Designing a minibinder for a MarR family regulator

The target is a DNA-binding MarR family transcriptional regulator from Actinomycetes.

Target sequence: MADAAERNSRAPASEPAETGGVSAAAGTVPTGQSSEPDVAGPAVLDALRALHASHDVLLERVAERYGIGRNDLRCLEILEREGPMRPQHLAERSRLSPAAITKVADRLVRCGFVVRQTDEADRRGYVLRVSTGHGRLRASTWDAVRADATAALGELSPAEAALLVRIAAALTDINTRHAERLEGPT

Starting binder: SFEELEEMAKNIKSKEDKKKFEDKFNKYWKEHAPKDGEIDSALFDLMYYAMDKHPDLFEGDDD

Backbone model:
């Protein structure tokens, strides 16, 4: 169920720039009575922003519980989600400097969350892989979150679930495009 | 050079020395690691050595 919490962290597309009523442009007639439909859009975006903020707090508590930093946790989550990878690849995924990644990897290895494993494709190098040694800590941290999220989402109809998935995907795409735009020089 | 990085790692005595080491580490990595997986491994081992030798200078550092 950590996956559901992980998926919710991606769902905080409340960070994406509001694209306005582009998707709702059809058939809209703005008069003195249009304020109520306009209020619904901002309320949805406010809810998504609140979700993002609450997830950030949750991750702060998880990092504290694990005894690692926020960058350490972010890298651990990348490895959990994407599988074993070279340190250079992790640096690219995390947007951390090489020195920072090397220090993160060292702390994660020393704490027992990650292991260095010889890269089978190039035995001169190594990959970082999530250790199985902290399963009880991970379960005690995430099992209740997973159970509560499963219960909360279990009453969705297939249509409601499909809508939520489509909305989350659209906002994720918006976030991705604008994060890329903002990385370059202005 | 890598030899310069090794010497720097051995002689870190202050936060300023650590910063200089990390800056050169980042530059060397960017220039060489994409081209050679052995450099990637060697740089990891060098940072591991530096953190192990100077734990009080690296403790809590990046978070």
């Amino acid at each position: 169920m950590a996956d559901a919490a992980e998926r919710n962290s991606r769902a905080p597309a409340s960070e994406p720039a509001e694209t306005g009523g582009v998707s709702a442009a059809a058939g809209t007639v703005p008069t003195g009575q249009s304020s109520e439909p306009d209020v619904a859009g901002p309320a949805v975006l406010d809810a998504l922003r609140a979700l993002h903020a609450s997830h950030d707090v949750l991750l702060e508590r998880v990092a504290e519980r694990y005894g690692i930093g926020r960058n350490d946790l972010r890298c651990l989550e990348i490895l959990e989600r994407e599988g074993p990878m070279r340190p250079q690849h992790l640096a690219e995924r995390s947007r951390l400097s090489p020195a920072a990644i090397t220090k993160v990897a060292d702390r994660l290895v020393r704490c027992g969350f990650v292991v260095r494993q010889t890269d089978e494709a190039d035995r001169r190098g190594y990959v970082l892989r999530v250790s199985t040694g902290h399963g009880r800590l991970r379960a005690s941290t995430w099992d209740a979150v997973r159970a509560d999220a499963t219960a909360a989402l279990g009453e969705l109809s297939p249509a409601e679930a499909a809508l939520l998935v489509r909305i989350a995907a659209a906002l994720t795409d918006i976030n991705t495009r604008h994060a890329e735009r903002l990385e370059g020089p202005t | 050079s890598f030899e310069e990085l090794e010497e720097m790692a051995k002689n870190i005595k202050s936060k300023e020395d650590k910063k200089k080491f990390e800056d050169k580490f980042n530059k060397y990595w960017k220039e060489h690691a994409p081209k050679d997986g052995e450099i990637d491994s060697a740089l990891f081992d060098l940072m591991y050595y530096a953190m192990d030798k100077h734990p009080d200078l690296f403790e809590g550092d990046d978070d």

Nothing here has been tested at the bench: all structures and effects on binding are a model's predictions.

1. Problem: Binder Glu22 touches target Ala99 and forms a salt bridge with target Lys103, against which binder Phe58 also rests. What follows from changing glutamate 22 to arginine and phenylalanine 58 to lysine? Solution: The mutant ranks far worse, so the starting binder remains the current lead. No reliable pose emerges, but two new positive charges probably repel Lys103.

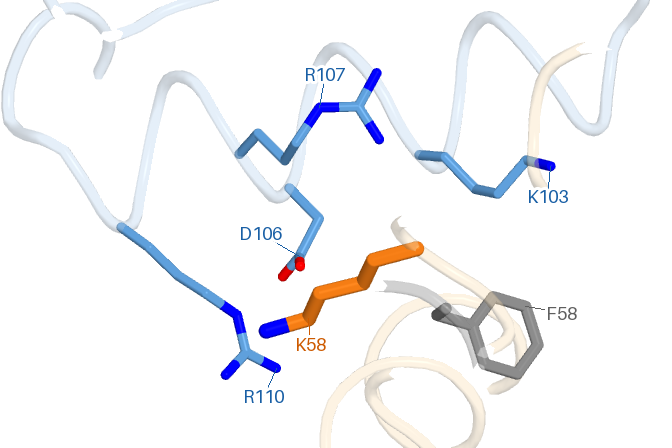
Phenylalanine 58 to lysine, overlaid on the earlier pose, with the old side chain gray, the new one orange and target Lys103, Asp106, Arg107 and Arg110 blue. Dashes in these pictures mark polar contacts in a single prediction; the description keeps to bonds found in a majority of the models.

2. Problem: Binder Leu43 grazes target Thr102, while binder Phe44 sits against target Thr102, Ala105, Arg116 and Tyr126. What if we change leucine 43 to histidine and phenylalanine 44 to leucine? Solution: The ranking is about the same, and neither substitution is kept. His43 has no stable partner, but Leu44 still reaches Thr102 and Tyr126, perhaps preserving enough hydrophobic packing.

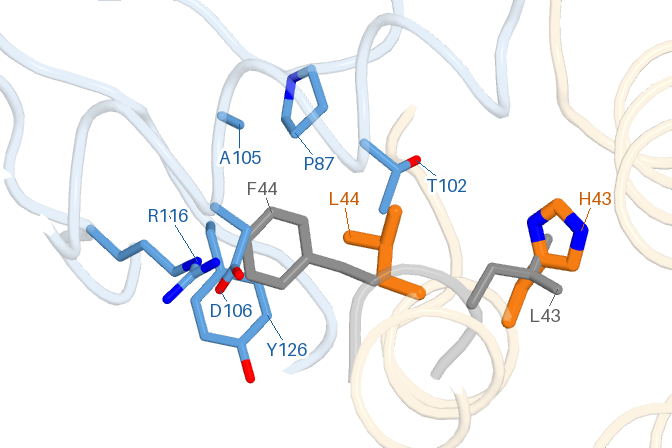
Leucine 43 to histidine and phenylalanine 44 to leucine, near target Thr102 and Tyr126.

3. Problem: Against that same target patch, how does phenylalanine 44 to tryptophan fare? Solution: It ranks worse and is dropped. The binder cannot be placed with confidence; the double ring may be too bulky.

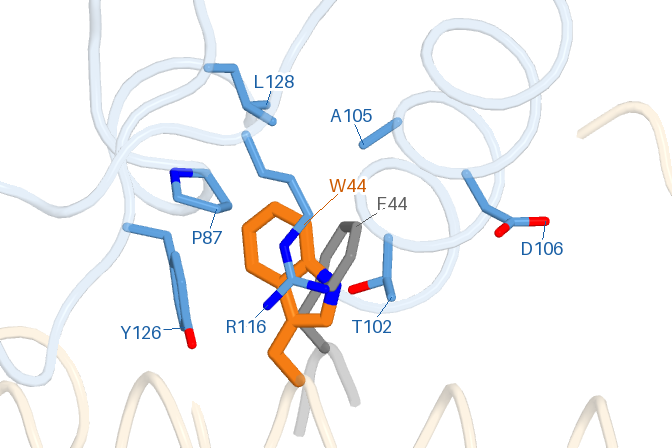
Phenylalanine 44 to tryptophan, near target Thr102, Ala105, Arg116 and Tyr126.

4. Problem: Binder Glu22 and Asp36 pair with target Lys103 and Arg124, respectively. What comes of glutamate 22 to leucine with aspartate 36 to glutamate? Solution: This mutant ranks worse and is set aside. The binder shifts, Leu22 finds no lasting contact, and Glu36, in a loop, only skims target Arg86 and Asp122. Losing both salt bridges is a plausible cause.

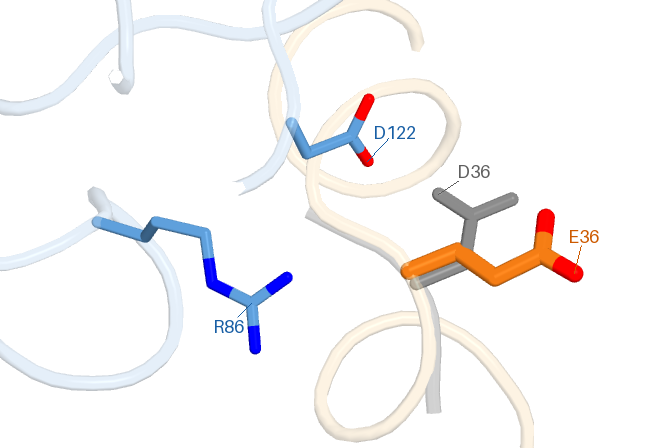
Aspartate 36 to glutamate near target Arg86 and Asp122, with the old binder overlaid on the new pose.

5. Problem: Binder Glu22 meets target Ala99 and Lys103, and the binder's terminal Asp63 brushes target Asn71. What about glutamate 22 to isoleucine with aspartate 63 to histidine? Solution: The current lead stays, as the pair ranks worse. The pose is uncertain, though isoleucine's inability to pair with Lys103 may contribute.

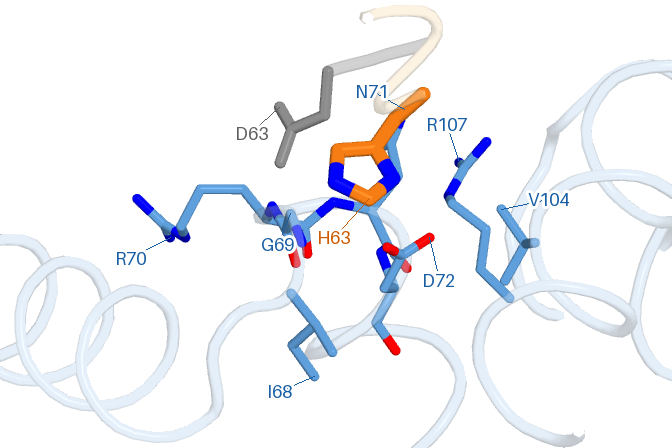
Aspartate 63 to histidine, overlaid on the earlier pose, near target Asn71 and Arg107.

6. Problem: Binder Gly37, at the start of helix 3, lightly contacts target Arg86, Asp122, Arg124 and Gly125; Asp62, in the binder's tail, grazes target Lys103. How do glycine 37 to proline and aspartate 62 to asparagine fare? Solution: Together they rank far better, and the mutant becomes the current lead. Pro37 nestles against Arg86 and Arg124, while Asn62 makes only glancing contacts. Proline may add packing and steady the helix's first turn, but neither substitution is tested alone.

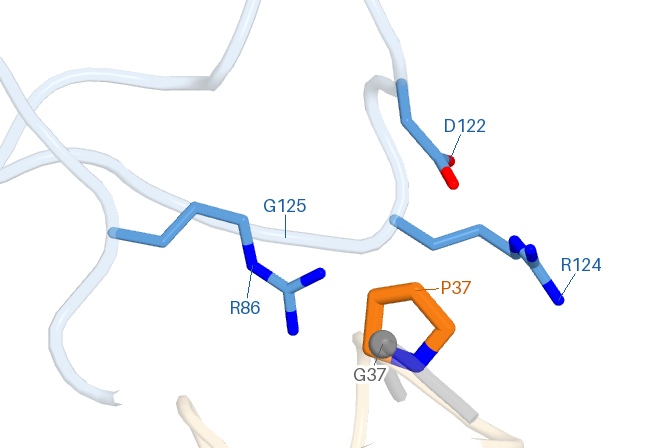
Glycine 37 to proline, near target Arg86, Asp122, Arg124 and Gly125.

7. Problem: Phe25, on binder helix 2, covers target Pro98, Ala99 and Thr102; binder Asn62 skims the target around Asn71. What happens with phenylalanine 25 to tyrosine and asparagine 62 to threonine? Solution: The mutant ranks far worse and is discarded. Tyr25 retains Pro98 and Ala99 and hydrogen-bonds to Thr102, and Thr62 still brushes Asn71. These contacts do not explain the drop.

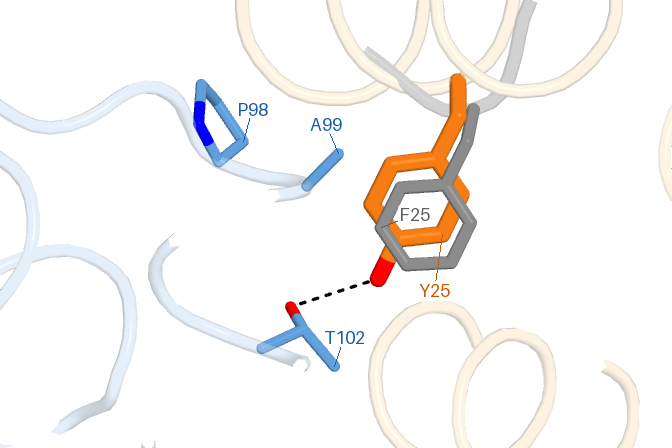
Phenylalanine 25 to tyrosine, near target Pro98, Ala99 and Thr102.

8. Problem: Binder Phe44 now lies against target Ala105, Asp106, Arg116 and Tyr126. What does phenylalanine 44 to isoleucine do? Solution: It ranks far worse, so Phe44 stays. Ile44 touches target Pro87, Thr102 and Tyr126. Since leucine is tolerated in an earlier background, the trouble may be isoleucine's branching next to the helix backbone rather than its size.

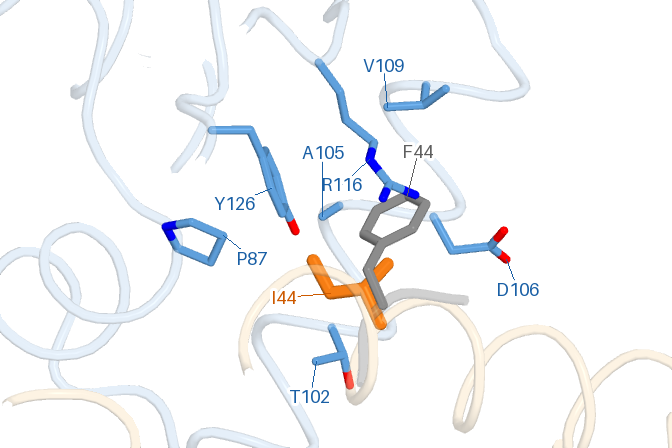
Phenylalanine 44 to isoleucine, near target Pro87, Thr102, Ala105 and Tyr126.

9. Problem: Binder Phe25 covers the target's Pro98 patch, and binder Ala33 just reaches target Arg86 and Gln88. What results from phenylalanine 25 to methionine with alanine 33 to tyrosine? Solution: Ranking far worse, the pair is left behind. Without a dependable pose, lost ring packing and crowding by tyrosine are both possible reasons.

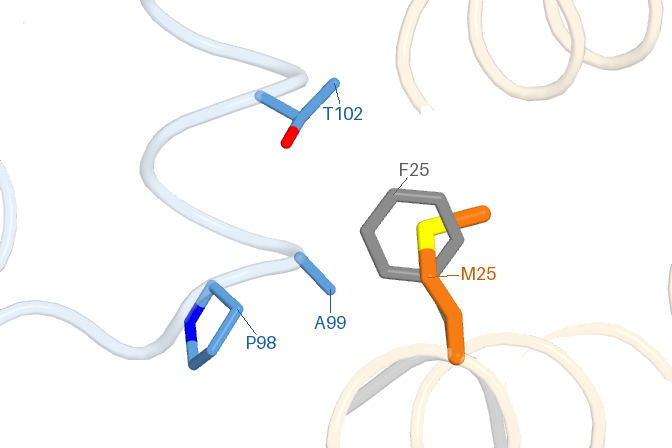
Phenylalanine 25 to methionine, overlaid on the earlier pose, near target Pro98, Ala99 and Thr102.

10. Problem: Binder Phe25 and, faintly, Leu43 both contact target Thr102. How about phenylalanine 25 to tryptophan with leucine 43 to asparagine? Solution: The mutant ranks far worse and is not kept. Its placement is unresolved; tryptophan might fit poorly, or asparagine might destabilize helix 3.

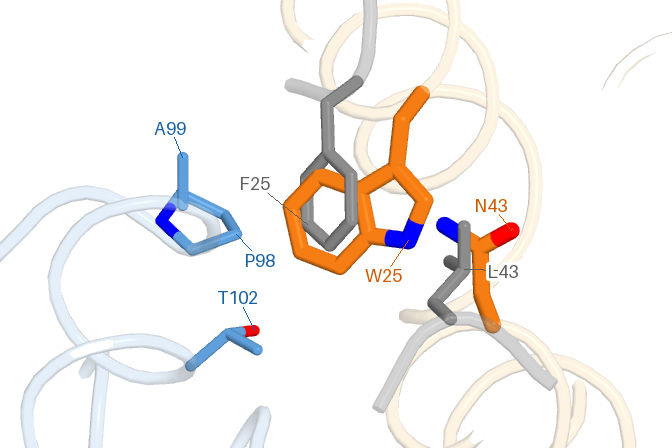
Phenylalanine 25 to tryptophan and leucine 43 to asparagine, near target Pro98, Ala99 and Thr102.

11. Problem: Along binder helix 3, Phe44 occupies the target's Ala105 patch and Met51 leans on target Lys103 and Asp106. What follows from phenylalanine 44 to alanine and methionine 51 to asparagine? Solution: They rank far worse, and both are dropped. The pose moves, Ala44 scarcely reaches target Thr102, Asn51 only grazes Lys103, and binder Asp45 loses its salt bridge to target Arg116. The smaller side chains probably give up too much packing.

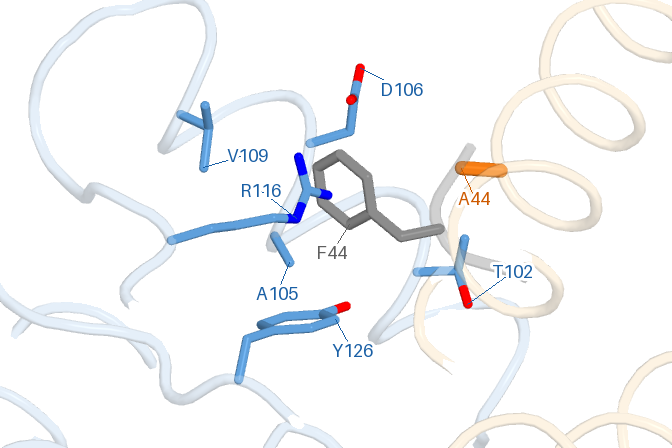
Phenylalanine 44 to alanine, near target Thr102, Ala105, Arg116 and Tyr126.

12. Problem: With binder Met51 resting on target Lys103 and Asp106, what does methionine 51 to tyrosine do? Solution: Tyrosine ranks far worse, so methionine remains. No trustworthy pose results; a rigid ring may fit poorly where a flexible chain can adapt.

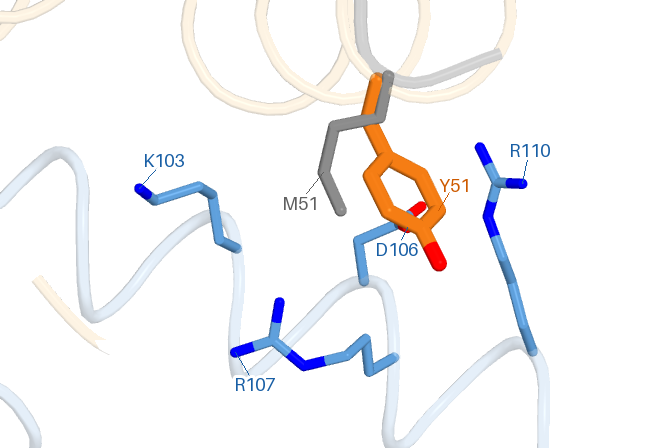
Methionine 51 to tyrosine, overlaid on the earlier pose, near target Lys103 and Asp106.

13. Problem: Asp40, on binder helix 3, forms a salt bridge with target Arg86 and touches target Pro87 and Tyr126. How does aspartate 40 to glutamate fare? Solution: It ranks better and joins the current lead. Glu40 keeps the salt bridge, lies against Arg86 and Pro87, and hydrogen-bonds to the backbone of target Gln88. The extra methylene likely supplies useful reach while preserving the charge.

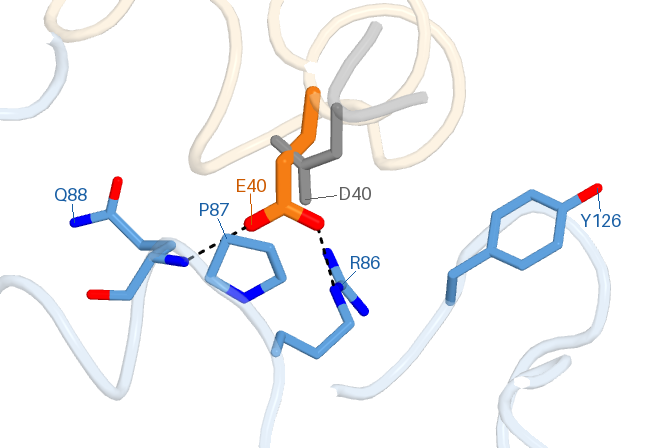
Aspartate 40 to glutamate, near target Arg86, Pro87, Gln88 and Tyr126.

14. Problem: On binder helix 3, Met47 contacts target Ala99, Thr102 and Lys103, and Tyr48 contacts target Asp106 and Arg110. What comes of methionine 47 to phenylalanine with tyrosine 48 to valine? Solution: The mutant ranks better, and both substitutions carry forward. Phe47 keeps the same partners, while Val48 retains only Asp106. The ring may fill its site more fully, though the two effects cannot be separated.

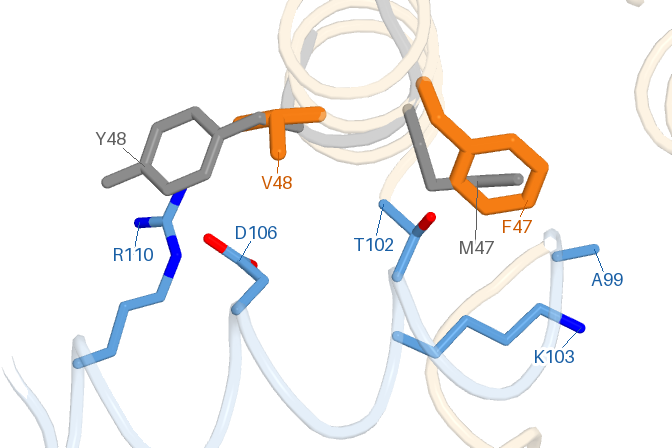
Methionine 47 to phenylalanine and tyrosine 48 to valine, near target Ala99, Thr102, Lys103 and Asp106.

15. Problem: Glu38, early in binder helix 3, rests against target Arg124. What happens with glutamate 38 to arginine? Solution: The ranking hardly moves, and Glu38 stays. Arg38 still lies against Arg124 despite their like charges. Glu38 forms no salt bridge in the current lead, which may explain the tolerance.

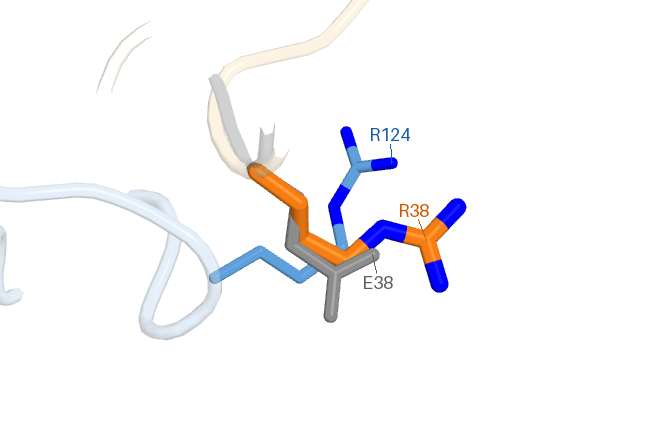
Glutamate 38 to arginine, near target Arg124.

16. Problem: Binder Phe47 spans target Ala99, Thr102 and Lys103. What does phenylalanine 47 to proline do? Solution: This mutant ranks far worse and is discarded. Pro47 reaches only Thr102. Proline lacks a backbone hydrogen-bond donor, so in mid-helix it probably distorts the structure as well as losing packing.

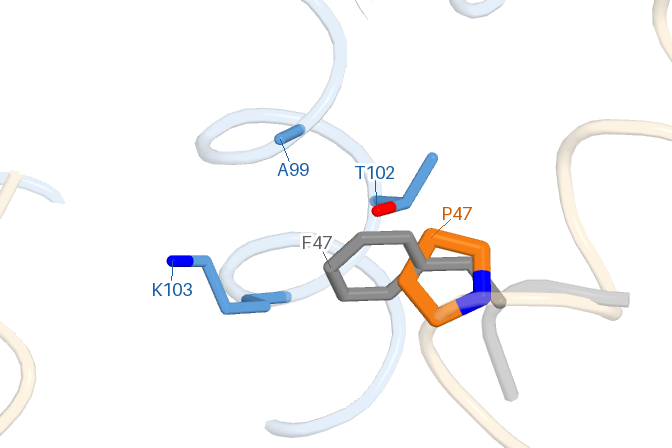
Phenylalanine 47 to proline, near target Ala99, Thr102 and Lys103.

17. Problem: Binder Phe25 covers target Pro98 and Ala99; binder Asn26 touches Pro98 and hydrogen-bonds to the Ala99 backbone. How do phenylalanine 25 to asparagine and asparagine 26 to glutamine fare? Solution: They rank far worse, leaving the current lead unchanged. Asn25 has no persistent contact, and Gln26 keeps Pro98 but loses the hydrogen bond. Either loss could be responsible.

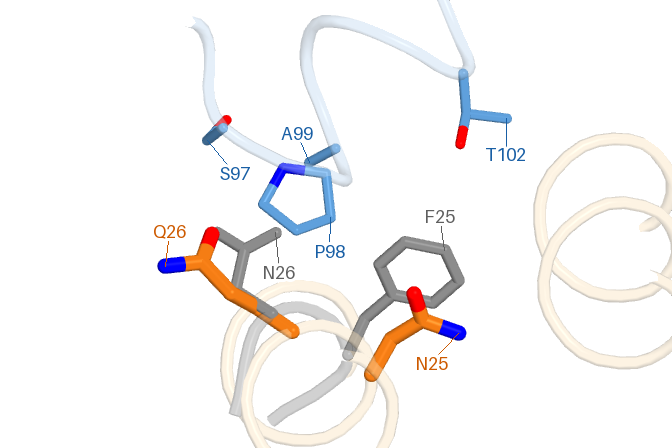
Phenylalanine 25 to asparagine and asparagine 26 to glutamine, near target Pro98 and Ala99.

The best design overall is mutant 14, which ranks far better than the start and has a confidently predicted interface. It carries glycine 37 to proline, aspartate 40 to glutamate, methionine 47 to phenylalanine, tyrosine 48 to valine and aspartate 62 to asparagine.

Final binder: SFEELEEMAKNIKSKEDKKKFEDKFNKYWKEHAPKDPEIESALFDLFVYAMDKHPDLFEGDND

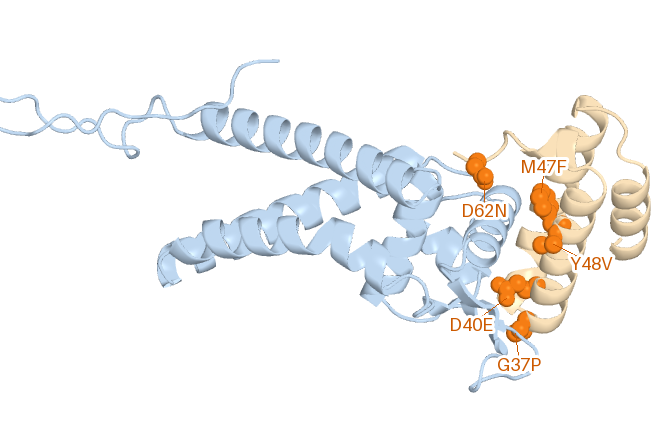
The final complex, with the target pale blue, the binder pale orange and side chains that differ from the start as orange spheres.

The predictions favor a hydrophobic binder face along the target helix running from Pro98 through Arg110: phenylalanine at binder positions 25, 44 and 47, Trp29 against target Pro87 and Pro98, and flexible methionine at 51. Leucine appears tolerable at 44, and Phe47 is favored in company with Val48.

Around that face, they favor acidic binder residues opposite the target's positive charges, especially Glu22 by Lys103 and Glu40 by Arg86. Binder Asp45, Asp52 and Asp61 also form modelled salt bridges, though they are never varied. Proline at the start of helix 3 is favored together with Asn62.

The predictions argue against proline in mid-helix, tryptophan or isoleucine at 44, and tyrosine at 51. Judging from paired substitutions only, they also discourage removing the charge at 22, replacing Phe25, or shrinking positions 44 and 51 together.